The target is an isochorismatase family protein from Rhizobium, and the sequence shown may be a single domain of it.

Target sequence: MGGSHIVALRSSLPSFACPDHDGTGVDTLVVAGASTSGCVRATVMDAVQSGFNVLVPADCCADRALAPHEANLYDMHQKYADVTDADHIERWFFSL

The binding site combines a largely hydrophobic patch, formed by strands and a helix, with neighbouring loops and several acidic residues. The binder is a helical miniprotein of 66 residues.

Starting design: QKQYYKNILRGHYLQAFLKHKQGKYSASEAVAVFKELMRSVSSDDEFDEEKKKLMKKLIKKLEENQ

Predicted structure:
């Protein structure tokens, strides 16, 4: 069975907290899982509407059908998220 | 089918890796969480050599980030 998972990231080192001071400082979410066209797509859209930057590592997403998989990754990358891969996210995190 | 499971395993690895780098898990805790998640991925299918090879590679990467 599929499902999506999210890792919340702080993209910057020490930052001033928002007025709510919840201590998160989260501005970026990494969304992966299965299915690409189902739970992943839905989670990405919800995260975008909430104002997060969204990274989608394509090599961490899965779908039983290739065409919906590729179409949804393409669609998300065009307007909503950065579709990338796990290695890039690892390198990006090390660069912070 | 094999790519499906590899991608799921890689996703679990990335989750554990990022939480470790954020200070939420020690390296050993990240490996333990990854192994537990890997069991759920394989509950409906038998492990094969490609999944075992990928799992060993990913565990090594987590351990190297101590």
């Amino acid at each position: 069975m599929g499902g999506s998972h999210i890792v919340a990231l702080r993209s910057s080192l020490p930052s001033f907290a928002c007025p709510d001071h919840d201590g998160t400082g989260v501005d970026t979410l990494v969304v992966a899982g299965a299915s690409t066209s189902g739970c992943v797509r839905a989670t990405v859209m919800d995260a975008v509407q909430s104002g997060f930057n969204v990274l989608v590592p394509a090599d961490c997403c899965a779908d039983r059908a290739l065409a919906p998989h590729e179409a949804n990754l393409y669609d998300m990358h065009q307007k909503y998220a950065d579709v990338t891969d796990a290695d890039h996210i690892e390198r990006w995190f090390f660069s912070l | 089918q094999k790519q499906y499971y590899k991608n799921i395993l890689r996703g679990h690895y990335l989750q554990a890796f990022l939480k470790h780098k954020q200070g939420k898990y020690s390296a050993s805790e990240a490996v333990a969480v990854f192994k537990e998640l890997m069991r759920s991925v394989s509950s409906d299918d038998e492990f094969d050599e490609e999944k075992k090879k990928l799992m060993k590679k990913l565990i090594k990467k987590l351990e190297e980030n101590q």

Binder helix 1 lies along the site, with Y4, N7 and I8 against the target's loops and L14, F17 and L18 on the hydrophobic patch. Every structure and effect described here is a computed prediction, not a measurement. Each variant is built on the running best, and its changes are carried forward only if predicted binding improves.

## Variant 1: R10K+N65R

Binder R10 forms a salt bridge and a backbone hydrogen bond with target D59, while binder N65 grazes target F94. The prediction for R10K+N65R is that it binds the target better, so it becomes the running best. K10 keeps the salt bridge but loses the hydrogen bond, and R65 still only grazes target F94. These contacts do not explain the gain.

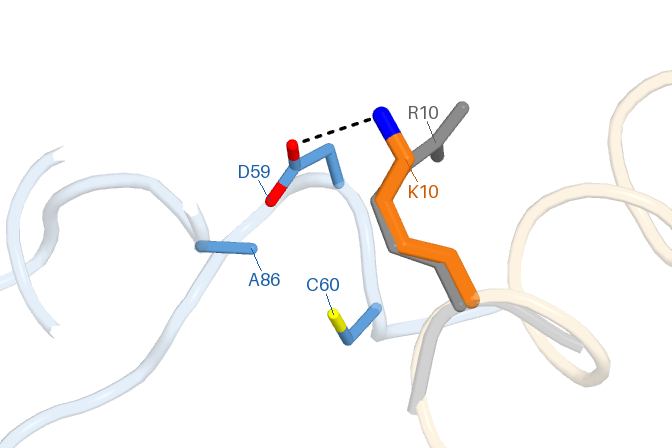
R10K beside target D59, C60 and A86, with the old side chain gray, the new one orange and target residues blue. Here and below, any dashes link polar atoms that lie close in one sampled model; only those that persist from model to model count as bonds in the text.

## Variant 2: N7D+L14F

Binder N7 hydrogen-bonds to the backbone of target C61, and binder L14 sits among target P57, C60, A86 and I89. N7D+L14F appears to impair predicted binding severely. No reliable bound arrangement emerges. An aspartate beside target D59 could suffer charge repulsion, but this variant cannot separate the two changes.

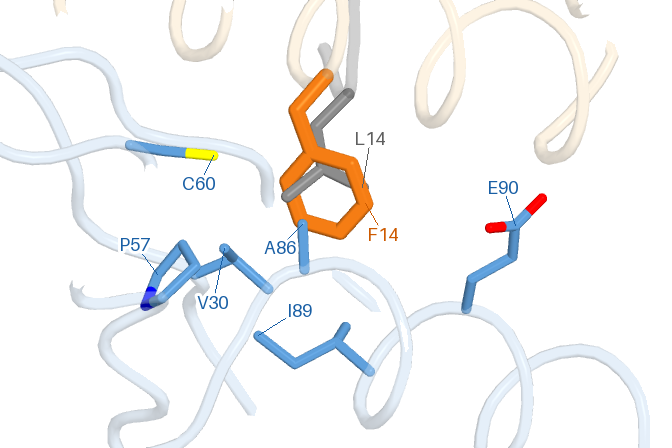
L14F with target V30, P57, C60, A86, I89 and E90.

## Variant 3: F17W+K52E

Binder F17 rests against target E90 and F94, while K52, in binder helix 3, has no lasting contact. Modelled in complex with the target, this variant is seemingly no different as a binder. W17 has the same partners, and binder H12 now meets target H5. The larger ring apparently fits without adding much.

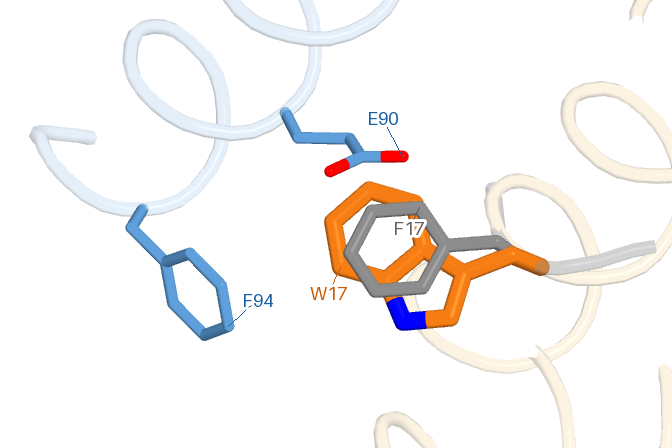
F17W beside target E90 and F94.

## Variant 4: G11M+L18F

In binder helix 1, G11 skims target C60, and L18 contacts target V7, V30, I89 and F93. After G11M+L18F, the binder is predicted to hold the target more loosely than the running best does. M11 reaches target H5, A32 and C60, while F18 exchanges target V30 for L9. Binder Y4, I8 and K10 each lose a contact, suggesting that the added bulk shifts the helix.

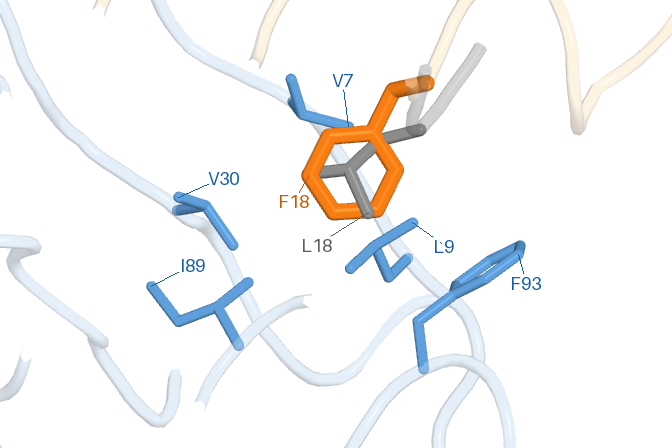
L18F among target V7, L9, V30, I89 and F93.

## Variant 5: L18W+Q22S

Binder L18 occupies the hydrophobic patch, and one turn along, Q22 touches target L9 and F93 and hydrogen-bonds to the backbone of target A8. Here the variant is expected to bind worse. W18 takes up a bond to that backbone but loses target V30 and I89, and S22 makes no lasting contact. Tryptophan probably cannot settle where leucine does.

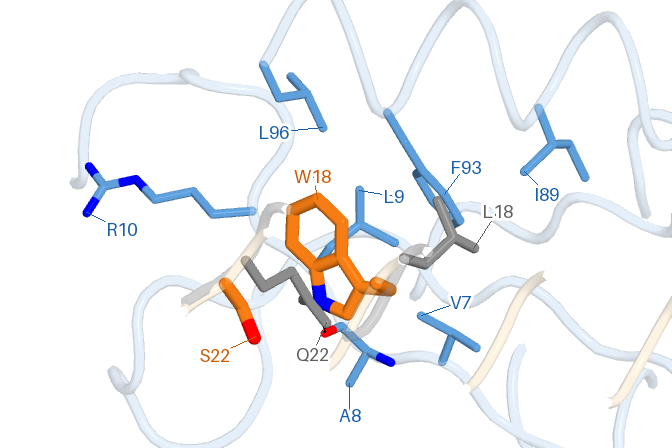
L18W+Q22S with target V7, A8, L9, I89, F93 and L96.

## Variant 6: L14W+Q22W

Tryptophans replace binder L14, which lies against target P57, C60, A86 and I89, and binder Q22, which meets target A8, L9 and F93. The pair appears to weaken modelled binding drastically. The binder cannot be placed with confidence. Crowding at position 14 is plausible, although either ring could be responsible.

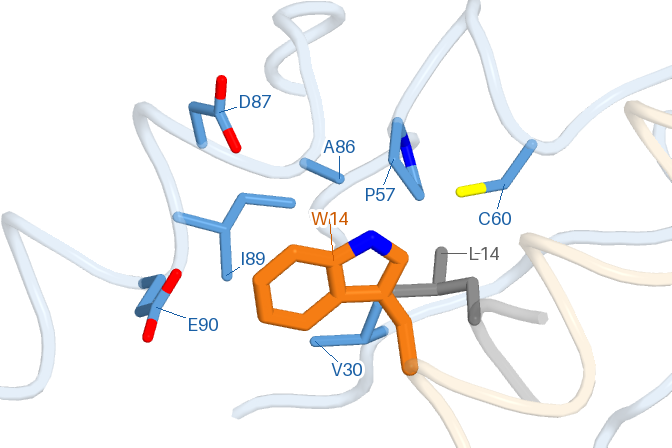
L14W with target P57, C60, A86, I89 and their neighbours.

## Variant 7: Q22E+K57R

Binder Q22 bonds to the backbone of target A8, and K57, in binder helix 3, pairs with target D87. In the modelled complex, Q22E+K57R seems about as strong a binder as the running best. E22 retains only target L9, R57 bridges to both target D87 and E90, and binder Y5 gains a hydrogen bond to target R64. Gains and losses may cancel, or each may matter little.

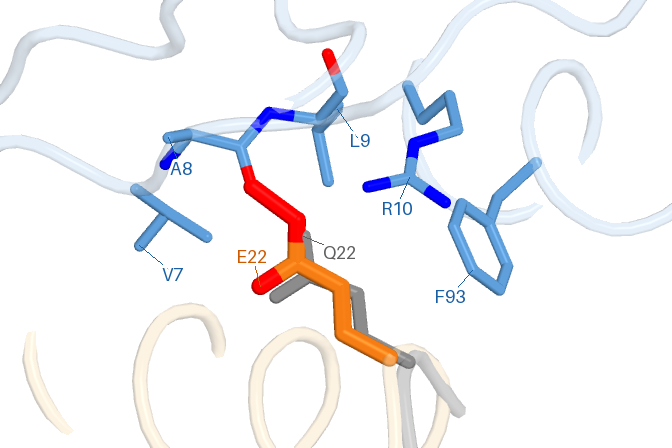
Q22E near target V7, A8, L9, R10 and F93.

## Variant 8: F17Q+L18I

Binder F17 covers target E90 and F94, and binder L18 touches target V7, V30, I89 and F93. After these changes, the predicted hold is far looser. Q17 keeps its partners, but I18 touches only target L9 and F93, and binder K57 loses its salt bridge. Isoleucine branches closer to the backbone and may fit the patch poorly, though losing the aromatic ring could also contribute.

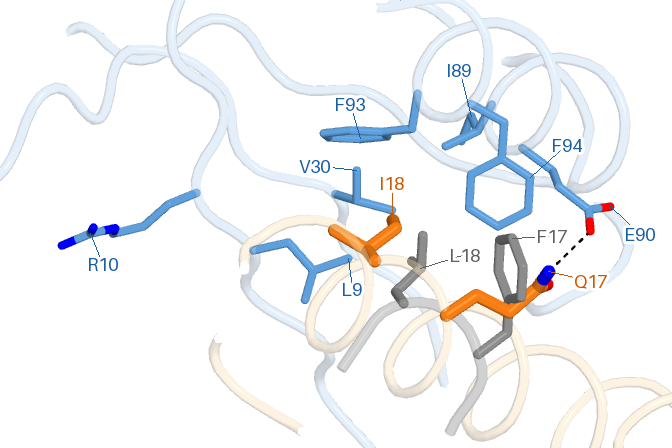
F17Q+L18I with target L9, V30, I89, E90, F93 and F94.

## Variant 9: Q1L+L14W+F17M+E64M

Binder L14 and F17 both lie on the hydrophobic patch, whereas Q1 has no lasting contact and E64 just brushes target F94. The computed result is much worse binding. There is no dependable complex to inspect. L14W is shared with variant 6, which makes it a suspect without isolating it.

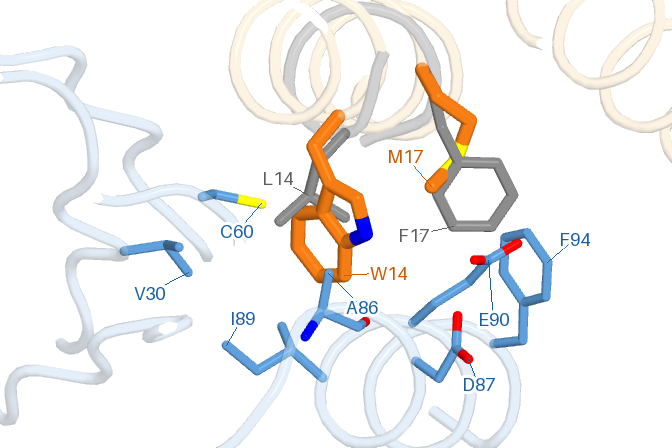
L14W+F17M with target C60, A86, I89, E90 and F94.

## Variant 10: L14R+L18R

The two binder leucines together cover a stretch that includes target V30, P57, I89 and F93. L14R+L18R appears to damage predicted binding greatly. The binder finds no well-defined position, probably because burying charged side chains against a nonpolar surface strips them of water with little compensation.

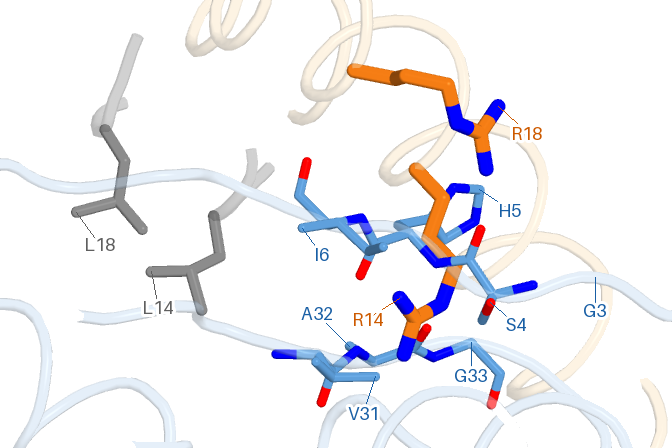
L14R+L18R laid onto the earlier design's pose, with target H5, I6, V31, A32 and G33.

## Variant 11: L14A+K21R

Binder L14 contacts target P57, C60, A86 and I89, and binder K21 leans on target F93 and F94. Modelled with the target, this variant is seemingly a far weaker binder. R21 keeps both partners, but A14 only grazes target C60. The likeliest cause is the space left when leucine's side chain shrinks to a methyl group.

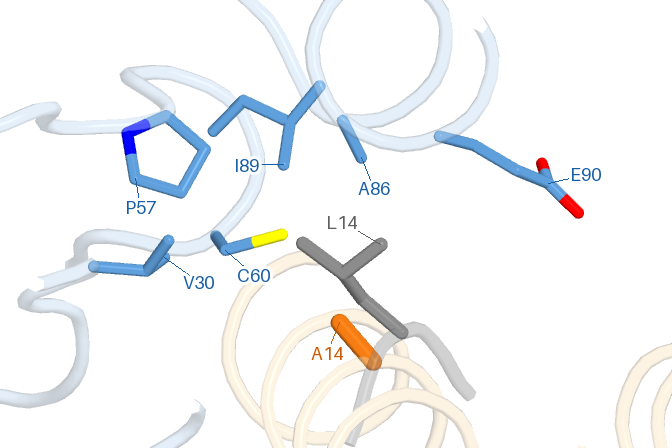
L14A with target V30, P57, C60, A86, I89 and E90.

## Variant 12: N7V+I8Y+H12L+K21I

Binder N7 and I8 meet the target's loops, I8 at target G33 and A62. Binder H12 skims target H5, and binder K21 touches target F93 and F94. With all four changed, the binder is expected to hold on far more loosely. No trustworthy arrangement is found. Valine cannot make asparagine's side-chain hydrogen bond and tyrosine may crowd the loops, but the cause remains unresolved.

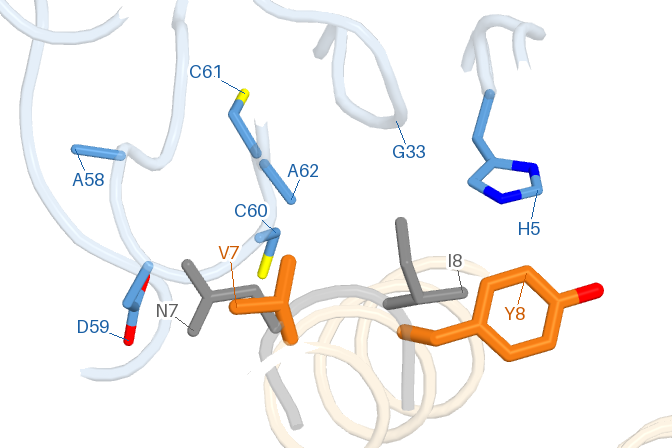
N7V+I8Y near target G33, D59, C60, C61 and A62.

## Variant 13: Y5V+K10Y+K61R+R65Q

Binder K10 and K61 form salt bridges with target D59 and E90 respectively, while binder Y5 and R65 lightly touch target R64 and F94. The prediction this time is worse binding. R61 preserves its bridge, but Y10 hardly meets the target, V5 loses touch, and binder K57 no longer pairs with target D87. Removing positive charge near an acidic surface may contribute.

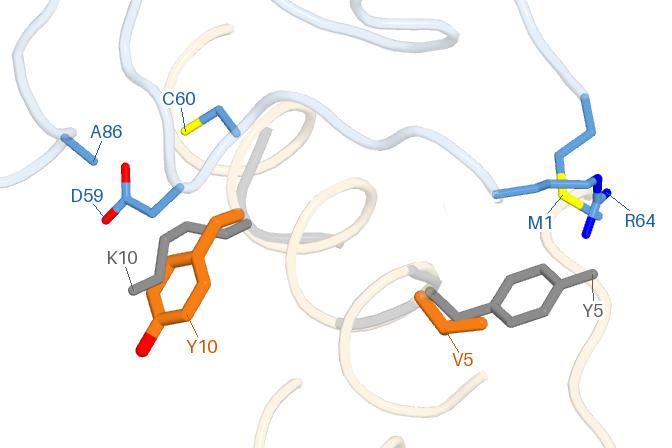
Y5V+K10Y with target M1, D59, C60, R64 and A86.

## Variant 14: L14F+E64K

Binder L14 nestles among target P57, C60, A86 and I89, and binder E64 brushes target F94. L14F+E64K appears to leave predicted binding about the same. F14 keeps leucine's partners, K64 has no lasting contact, and some loop contacts lapse. Phenylalanine therefore seems tolerated here, which points to N7D as the likelier problem in variant 2.

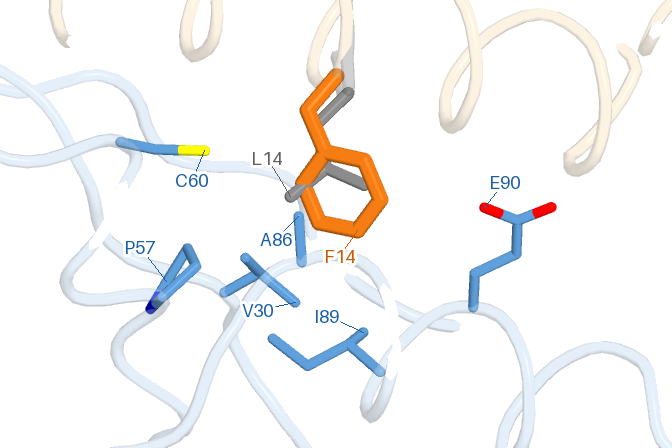
L14F among target P57, C60, A86, I89 and their neighbours.

## Variant 15: Q15M+K21R+L37Q+K57R

Binder Q15 touches target V7, binder K21 meets target F93 and F94, and binder K57 pairs with target D87. L37, in binder helix 2, has no lasting contact. The modelled variant is seemingly a stronger binder, and it becomes the running best.

M15 contacts target H5 and V7, R57 bridges to target D87 and E90, and R21 keeps only target F93. Methionine's flexible, nonpolar chain plausibly suits the target strand. K57R brought no net gain in variant 7, but no single change can be credited.

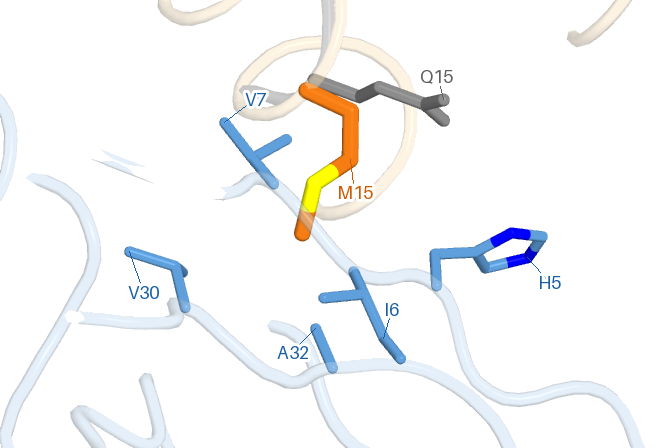
Q15M beside target H5, I6, V7, V30 and A32.

## Variant 16: H12F+K24Q

Binder H12 now rests on target H5, while K24, in a binder loop, makes no lasting contact. After H12F+K24Q, the binder is predicted to hold on about as tightly as the running best does. F12 keeps the contact and Q24 adds none, so either ring seems to serve at position 12.

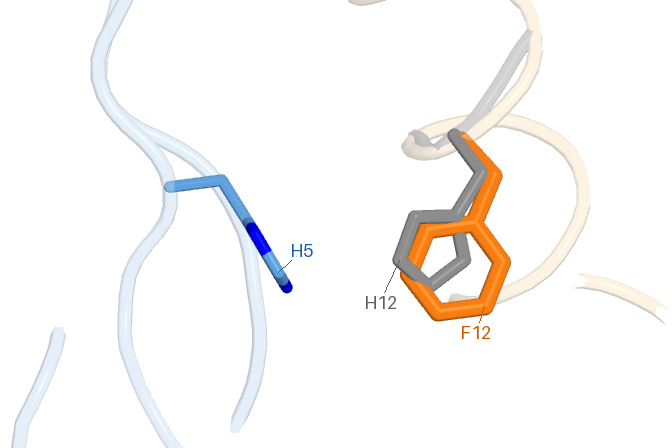
H12F beside target H5.

## Variant 17: Q1S+Q22A

Binder Q1 grazes target R64, and binder Q22 hydrogen-bonds to the backbone of target A8. The computed verdict on Q1S+Q22A is better binding, making it the running best. Neither new residue keeps a lasting contact, so the contacts leave the gain unexplained. The hydrogen bond from Q22 is apparently dispensable.

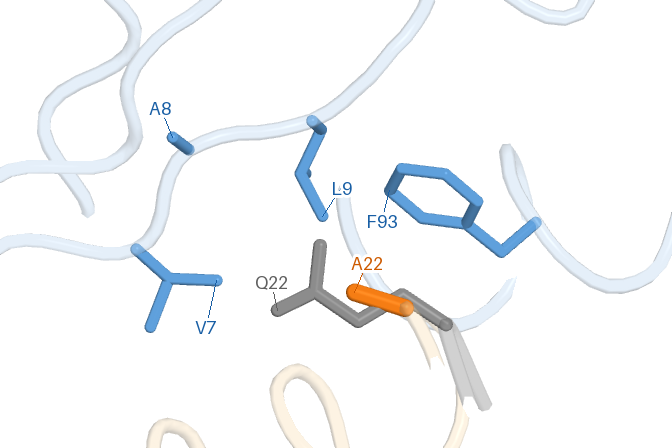
Q22A near target V7, A8, L9 and F93.

## Variant 18: H12F+R65N

Binder H12 touches target H5, and binder R65 now lies against target F94 and hydrogen-bonds to its backbone. H12F+R65N appears to impair modelled binding. F12 keeps its contact, but N65 loses the target, and binder R57 loses its salt bridges. Since H12F was tolerated in variant 16, R65N is the likelier cause.

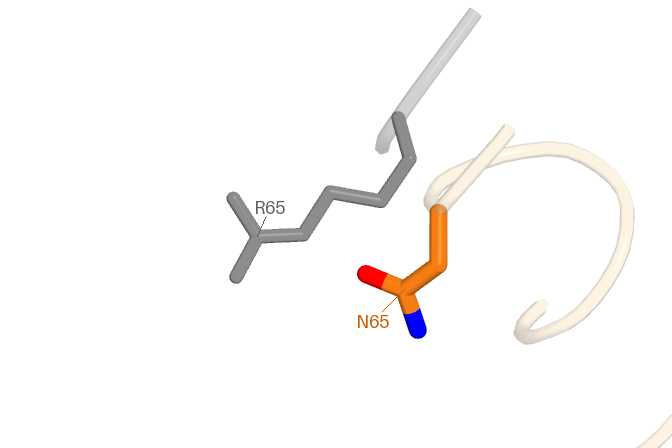
R65N with the old binder laid onto the new pose and no target residue close enough to draw.

## Variant 19: K24Q+R65N

Binder K24 has no lasting contact, while binder R65 engages target F94 and its backbone. In the modelled complex, this variant is seemingly a weaker binder. N65 touches target F94 without the hydrogen bond, and binder K10 loses packing against target D59, C60 and A86. Taken with variants 16 and 18, this suggests that arginine's reach and hydrogen bonding matter at position 65.

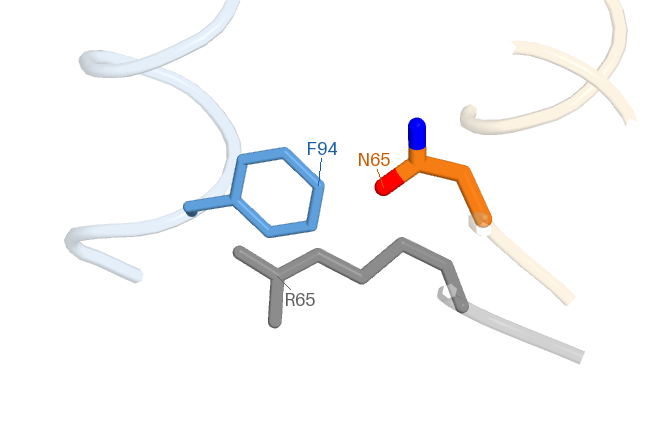
R65N beside target F94, with the old binder laid onto the new pose.

## The final design and what the target wants

The best design overall is variant 17, which carries Q1S+R10K+Q15M+K21R+Q22A+L37Q+K57R+N65R. It is predicted to bind far better than the starting design, and its interface is modelled with confidence.

Final design: SKQYYKNILKGHYLMAFLKHRAGKYSASEAVAVFKEQMRSVSSDDEFDEEKKKLMKRLIKKLEERQ

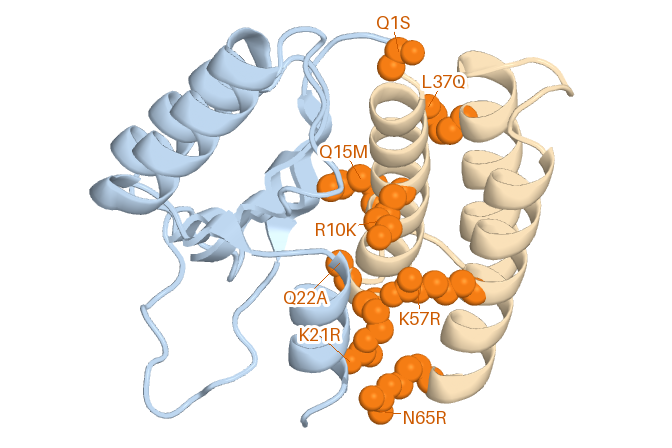
The whole final complex, with the target pale blue, the binder pale orange and side chains that differ from the start as orange spheres.

The predictions favor a helix with a closely fitted hydrophobic face. Binder position 14 suits leucine, and tolerates phenylalanine, against target P57, C60, A86 and I89. Position 18 favors leucine reaching target V30, I89 and F93. Beside these, the best design places M15 on target V7 and V30, and F17 on target E90 and F94, where tryptophan also seems acceptable.

Around that core, the predictions favor polar and positively charged partners. Binder N7 bonds to the backbone of target C61, and binder K10 pairs with target D59, while binder Y4 and I8 cover the adjoining loop. From binder helix 3, R57 pairs with target D87 and E90, K61 with target E90, and R65 reaches the backbone of target F94. Binder position 22 can be small.

The changes to avoid, on these predictions, are alanine, tryptophan or arginine at binder position 14, aromatic, beta-branched or charged replacements for L18, an acid at position 7, and asparagine in place of R65. Each was tested alongside other changes, so these remain inferences from the pattern across variants.